Designing a minibinder against phosphoglycolate phosphatase

The binder covered a largely helical surface of phosphoglycolate phosphatase from Saprospirales, where alanines and other nonpolar side chains lay among charged and polar ones. All structures and outcomes here were model predictions, and experiments might show something different.

Target sequence: MSWQGIVFDLDGTLVDTEPLHRDAWLETLSHYHLNYDEEWFNQWIGHSDRGLARWVIENVLQDKDIEVLLDGKRKRYYQLASEFTPMFRGVGEALPILAGKFILGIATNSSDADAAAVFQSARIDSYFKAIVTSSKVAEMKPAPDVYLEASQQLHLDPKKLIAVEDSPAGIEAAQQAGLYTLGVGNSHPVEKLKADRVFPTTYDALLWLNK

Starting binder, 66 residues: QERRFRARDELDDFVRAFDVDFDEVLAAFHEEYGDDDGDDDDDLFDSDELNLFFRFVLEYLRQLRQ

Co-folded model of the target and the binder:
Amino acid sequence: MSWQGIVFDLDGTLVDTEPLHRDAWLETLSHYHLNYDEEWFNQWIGHSDRGLARWVIENVLQDKDIEVLLDGKRKRYYQLASEFTPMFRGVGEALPILAGKFILGIATNSSDADAAAVFQSARIDSYFKAIVTSSKVAEMKPAPDVYLEASQQLHLDPKKLIAVEDSPAGIEAAQQAGLYTLGVGNSHPVEKLKADRVFPTTYDALLWLNK
Amino acid sequence: QERRFRARDELDDFVRAFDVDFDEVLAAFHEEYGDDDGDDDDDLFDSDELNLFFRFVLEYLRQLRQ
């Protein structure tokens, strides 16, 4: 069976954005005189921005508008990501080579705005024929929507596509869409990744794809 | 019928984070690629137009920040 395309998850797979979200949150909350640190933020890893914002409004700030809090965090995140978004090892070197062999896409739970901020500094967007964000679909991962839309924009049957994912939800989304799945242990222990193949890191998966 | 997207809803917050007026970016886009028949809904795009606009915004902001 010959693969024709690869659809990559963005955050946690190609780019290491979790520290940027943390920094944006800690700075934003400091403007409300909530001087939390990295250790405090660890409890929120894996939670949505709205989930954290709702908790802060309901338990600490109470009289503040949740949308104003979220807007402040998003604006700071856009600035930080646009200044510098770190890529995982091997990504910058592998994508040009893989784009010569495969048709490439992105399927992400990030919004258009979040993805745009990442691409301002991590200039890999030109390698991808399709960039599918949560803004363009009805349901986020683990629903298959982003992967089905990527398949459509690439003009390739899902059965001809490989997905690369760092999360259980993303692997589920790709499998429901019918893609072959590679899991990468950047964010979750590899034993939690129920993919067709699992690698310790994105770099290992990229070496395998380049063979 | 094809799904339509309000580009302002998707990208205004992002461009405003750099003190850029969304309407200026939208006007520059239409100057480059032409208006959609002069309709009041200048930022109501199908999927292909939204993808093109997304990439235009990336390049537009890159040039301003040099």

The binder met the target mainly through helices 1 and 3. Each variant was made from the best design so far and compared with it. Below, residues numbered up to 66 are the binder's, and higher numbers are the target's.

1. The D13E/R55A changes greatly decreased predicted affinity. D13 had sat near the target's like-charged D71, while R55 had hydrogen-bonded to the backbone of D125 and F128. Alanine cannot supply those side-chain bonds, but the variant could not be placed reliably, and neither change was tested alone.

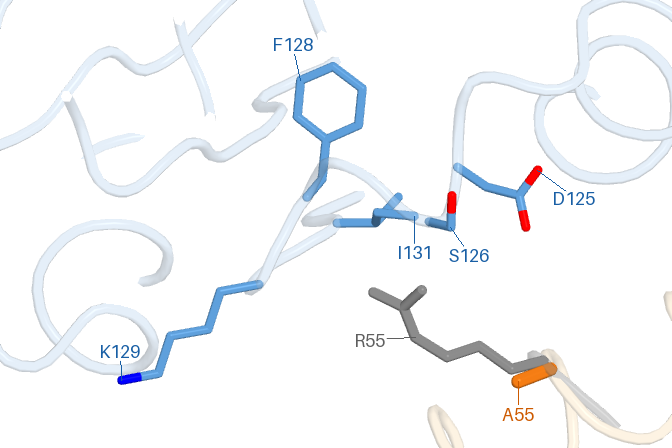
R55A, laid onto the earlier pose near target D125 and F128, with the old side chain gray, the new one orange and target residues blue. In every panel, a dashed line is a polar contact in that particular model; the discussion ignores those that don't recur across predictions.

2. The N51D variant's predicted grip was about as tight as before. In helix 3, N51 had hydrogen-bonded to the target's Q153, whereas aspartate only grazed I131 and K136. That bond seemed dispensable, at least with a small polar replacement. The starting design stayed.

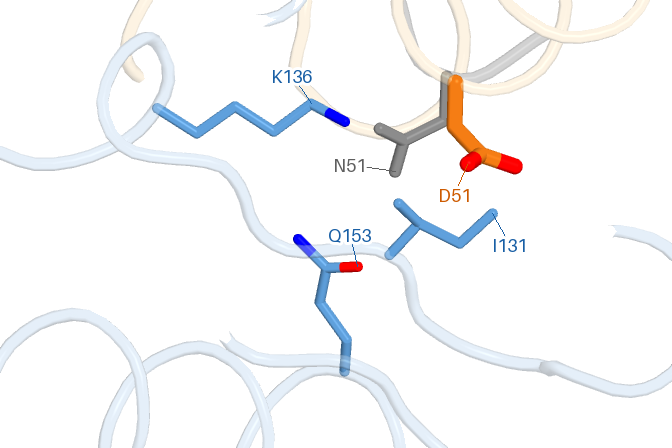
N51D beside target I131, K136 and Q153.

3. L11E was predicted to bind more weakly than the starting design. Leucine in helix 1 had rested against the target's D112; glutamate made no lasting contact, plausibly because the two acids repelled each other. Binder R16 gained a salt bridge to D71, but F14 slipped off Y78, A116 and A117 toward D112.

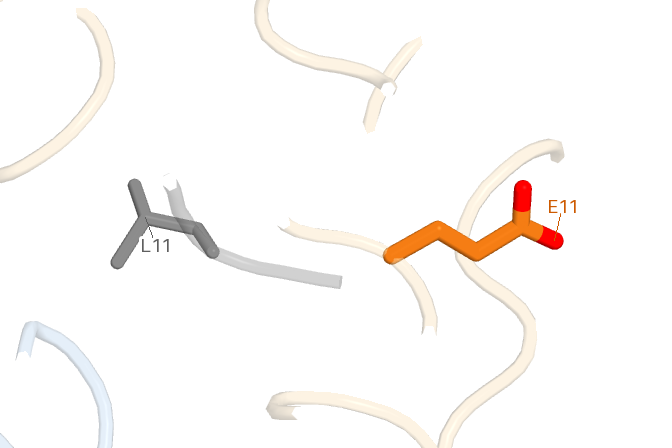
L11E, with the old binder laid onto the new pose and no target residue close enough to draw.

4. The F54Y change decreased predicted affinity. From helix 3, phenylalanine had lain against the target's D112, A115, A116, F119 and I131. Tyrosine hydrogen-bonded to the backbone of D112 and A116 but lost A115 and F119. This mostly nonpolar patch apparently valued close packing above an added hydroxyl.

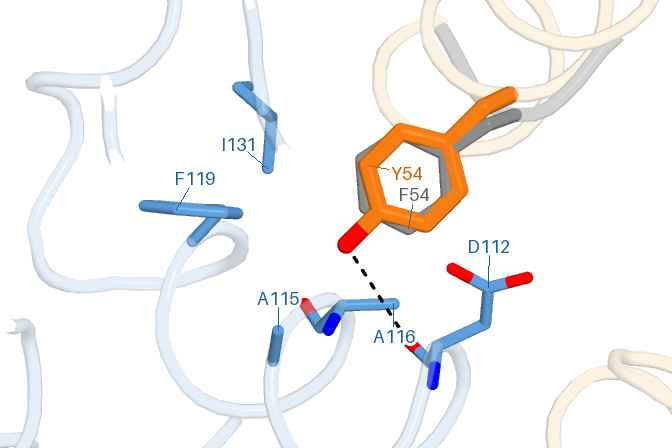
F54Y among target D112, A115, A116, F119 and I131.

5. The L11Y variant's predicted grip was tighter. Tyrosine kept leucine's packing against the target's D112 and added a hydrogen bond to it, while binder E10 gained bonds to the backbone of D112 and A113. A neutral donor probably suited this acidic neighbor, unlike the earlier glutamate. L11Y was carried forward.

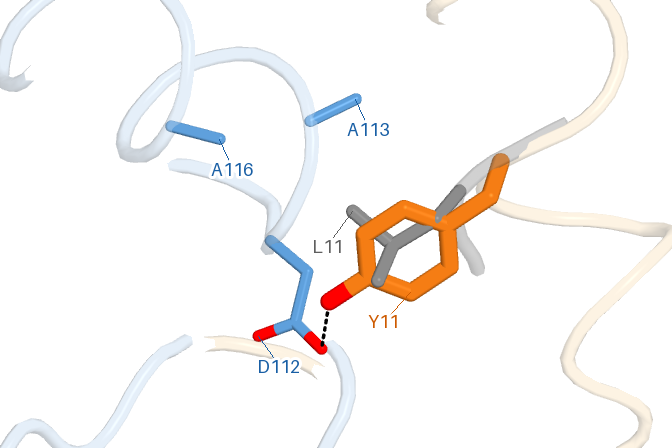
L11Y beside target D112, A113 and A116.

6. Against the best design so far, F14K/R55M was predicted to bind far more weakly. F14 in helix 1 had covered the target's Y78, A113, A116 and A117. The changes put a charge at that nonpolar patch and removed R55's hydrogen-bonding group. Either could have been costly, and no dependable pose emerged to separate them.

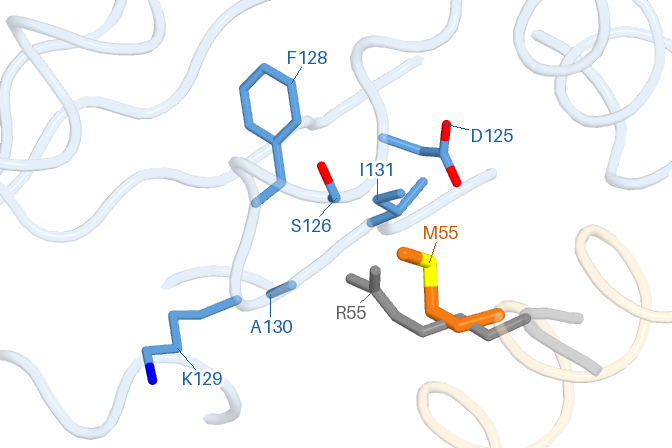
R55M near target D125, F128 and I131.

7. The N51I/L61V changes sharply decreased predicted affinity. N51 had touched the target's K136 and bonded to Q153, but isoleucine merely brushed both. Valine at 61, in helix 3, still met Q120 as leucine had. The lost polar contact was a possible cause, though the pairing left this open.

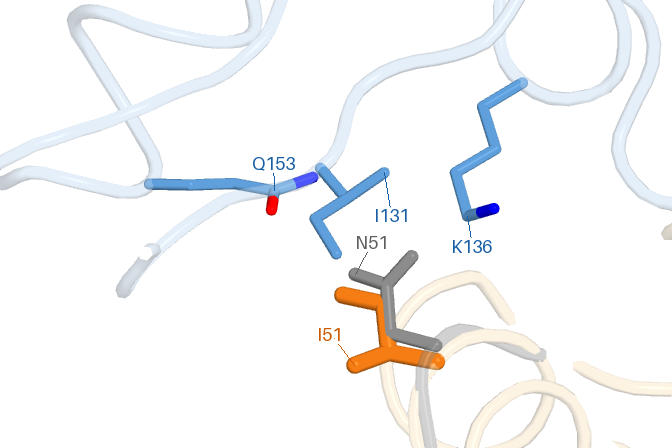
N51I beside target I131, K136 and Q153.

8. The N51L variant's predicted grip was much looser. Leucine traded the target's K136 and Q153 for I131, the binder shifted, and its E10 lost contact with D112 and A113. Since aspartate had been tolerated without the Q153 bond, the likelier problem was a nonpolar side chain favoring a different pose.

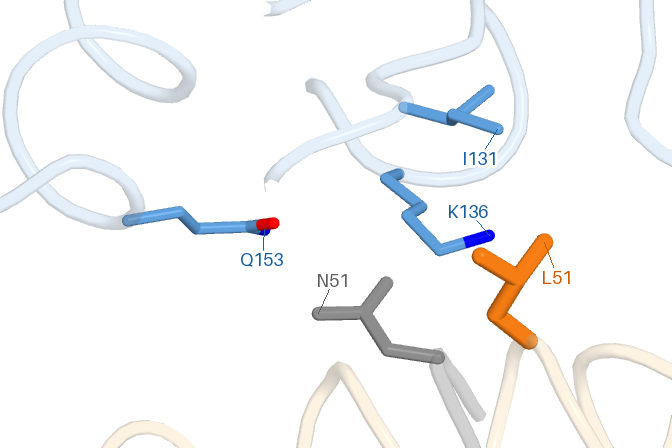
N51L beside target I131, K136 and Q153.

9. D13W was predicted to bind more weakly than the best design so far. Tryptophan removed the like-charge pairing with the target's D71 and lay against D71, R74, K75 and Y78. However, binder A17 lost its contact with Y78, suggesting that the large ring crowded a neighbor.

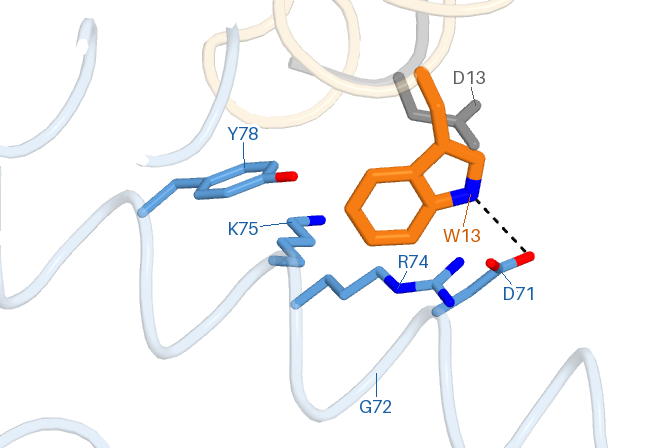
D13W against target D71, R74, K75 and Y78.

10. The R65M change decreased predicted affinity. At the end of helix 3, arginine had only skimmed the target's S82 and Q120, and methionine kept no stable contact. Binder E10 also lost D112 and A113, but such faint local contacts did not readily explain the outcome.

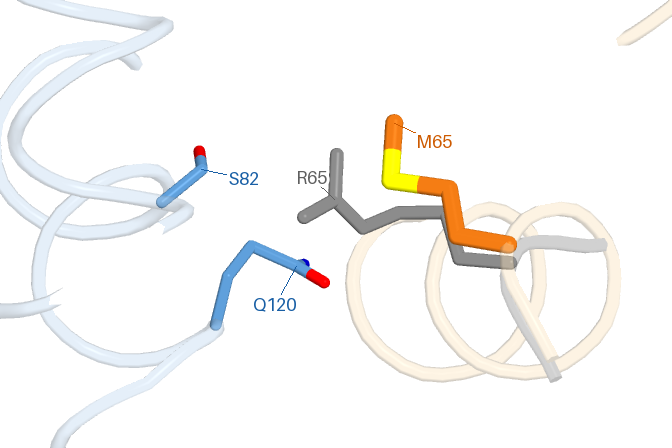
R65M near target S82 and Q120.

11. The F18L variant's predicted grip was tighter. In helix 1, leucine kept phenylalanine's contact with the target's S82 but gave up Y78, and the backbone of binder A17 gained a hydrogen bond to Q79. The smaller side chain may have let the helix settle better. E10 lost D112 and A113 here too, so those contacts were evidently not decisive. F18L joined L11Y.

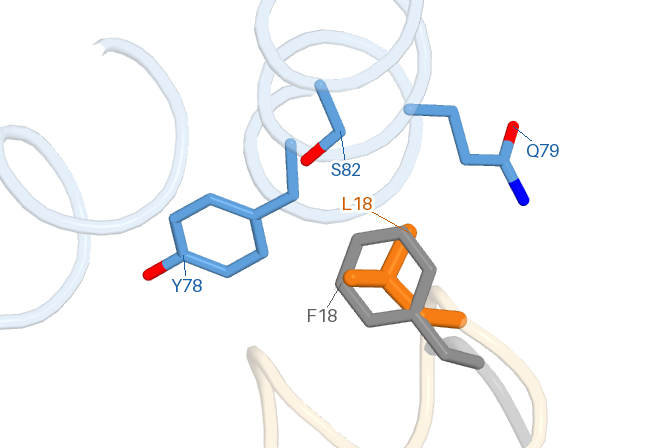
F18L beside target Y78, Q79 and S82.

12. Against the best design so far, L61V was predicted to bind far more weakly. Leucine had rested on the target's Q120, and the variant had no reliable placement. Valine is shorter and less comfortable in helices, but without a pose the cause remained uncertain.

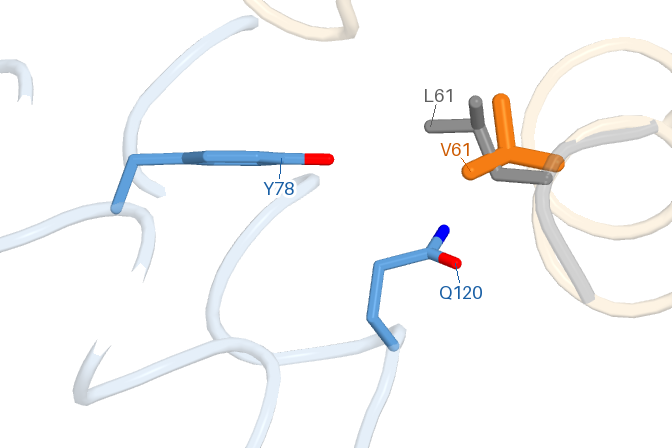
L61V near target Y78 and Q120.

13. The Y11G/F54K changes greatly decreased predicted affinity. Glycine removed the ring and hydroxyl that had met the target's D112, while lysine replaced the ring covering A115, A116, F119 and I131. No trustworthy pose was found, and the loss could not be divided between the two changes.

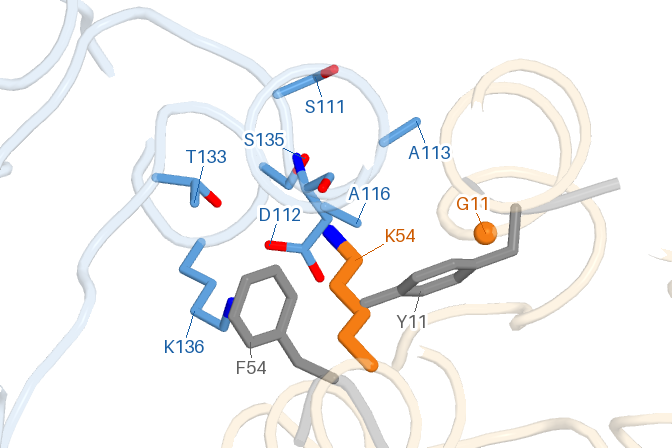
Y11G/F54K, laid onto the earlier pose near target D112, A113 and A116.

14. The F14W variant's predicted grip was much looser. Tryptophan retained the target's Y78, A116 and A117 and added a hydrogen bond to S82, but it lost A113, and binder L61 came off Q120. The patch appeared to fit phenylalanine better than a larger ring.

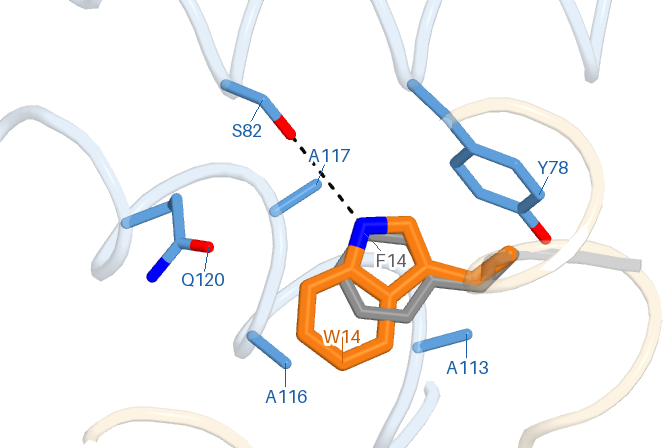
F14W among target Y78, S82, A113, A116 and A117.

15. E10D/D13L was predicted to bind more tightly than the best design so far. Aspartate at 10 kept the hydrogen bond to the target's S135, although it sat near the like-charged D112. Leucine at 13 replaced an acid near D71 and packed against D71, R74, K75 and Y78, as tryptophan had, but without costing A17 its contact. That offered a plausible explanation, though neither change was isolated. Both were carried forward.

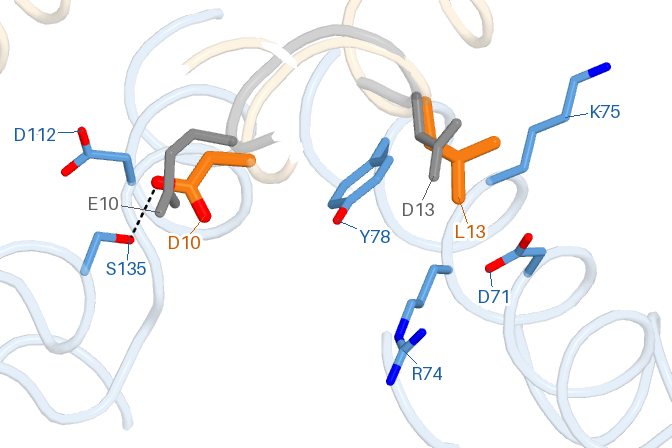
E10D/D13L with target D71, R74, K75, Y78, D112 and S135.

16. The Y33F/L61V changes left predicted affinity about the same and were not kept. Position 33, in helix 2, had no lasting target contact with either ring, and valine at 61 preserved the contact with Q120. The contacts did not explain why L61V was tolerated now; either Y33F or the newly adopted E10D/D13L might have mattered.

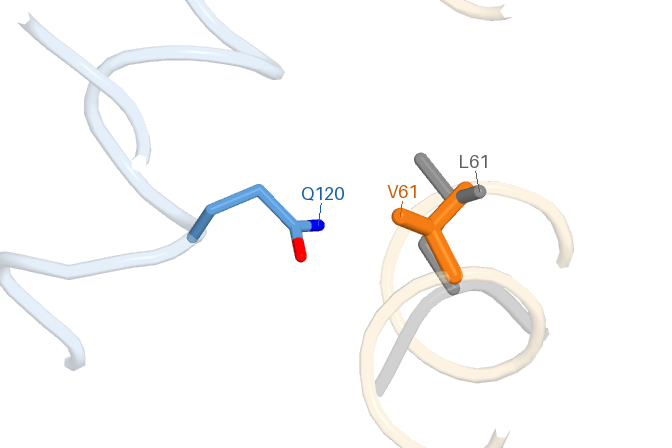
L61V beside target Q120.

17. The R16D variant's predicted grip was essentially unchanged. In helix 1, arginine had scarcely reached the target's K75, whereas aspartate formed a salt bridge with it. Surface salt bridges compete with water, which may explain the lack of gain. R16 stayed.

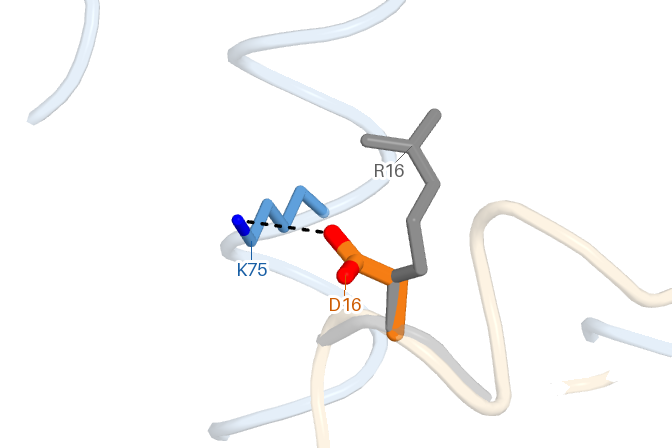
R16D beside target K75.

18. L50S and the best design so far were predicted to bind about equally. In helix 3, serine replaced leucine's packing on the target's K136 with a hydrogen bond. Meanwhile, binder D10 lost its bond to S135 and N51 lost K136, so gains and losses may have balanced. L50 stayed.

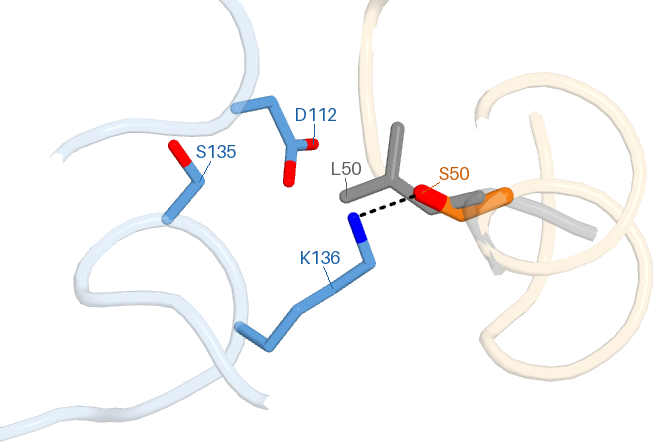
L50S near target D112, S135 and K136.

The best design overall carried E10D/L11Y/D13L/F18L. It was predicted to bind far better than the starting design, with a confidently modelled interface.

Final binder: QERRFRARDDYDLFVRALDVDFDEVLAAFHEEYGDDDGDDDDDLFDSDELNLFFRFVLEYLRQLRQ

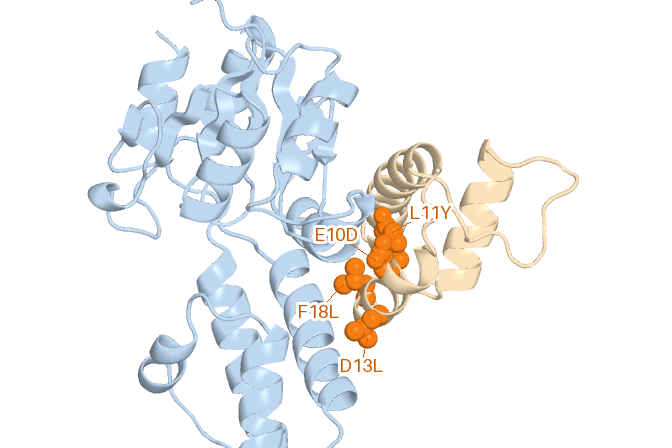
The final complex, with the target pale blue, the binder pale orange and side chains that differ from the start as orange spheres.

The predictions favored phenylalanine at binder positions 14 and 54, covering the target's nonpolar surface around A116. Around that core, they favored tyrosine at 11 to bond with D112, leucine at 18 against S82, and leucine at 13 against the D71–Y78 stretch, the last tested only together with aspartate at 10. In helix 3, R55 and R62 bonded to the target's backbone and L58 added packing, although their individual contributions were never isolated. Leucine was the safer choice at 61, arginine was preferred to methionine at 65, and position 51 suited a small polar side chain.

The predictions argued against an acid at 11, tryptophan at 13 or 14, tyrosine at 54 and branched nonpolar side chains at 51. Variants with lysine at 14 or 54 also fared poorly, though each carried a second change. Overall, the modelled interface rewarded side chains of fitting size, and an extra hydrogen bond or salt bridge did not guarantee a gain.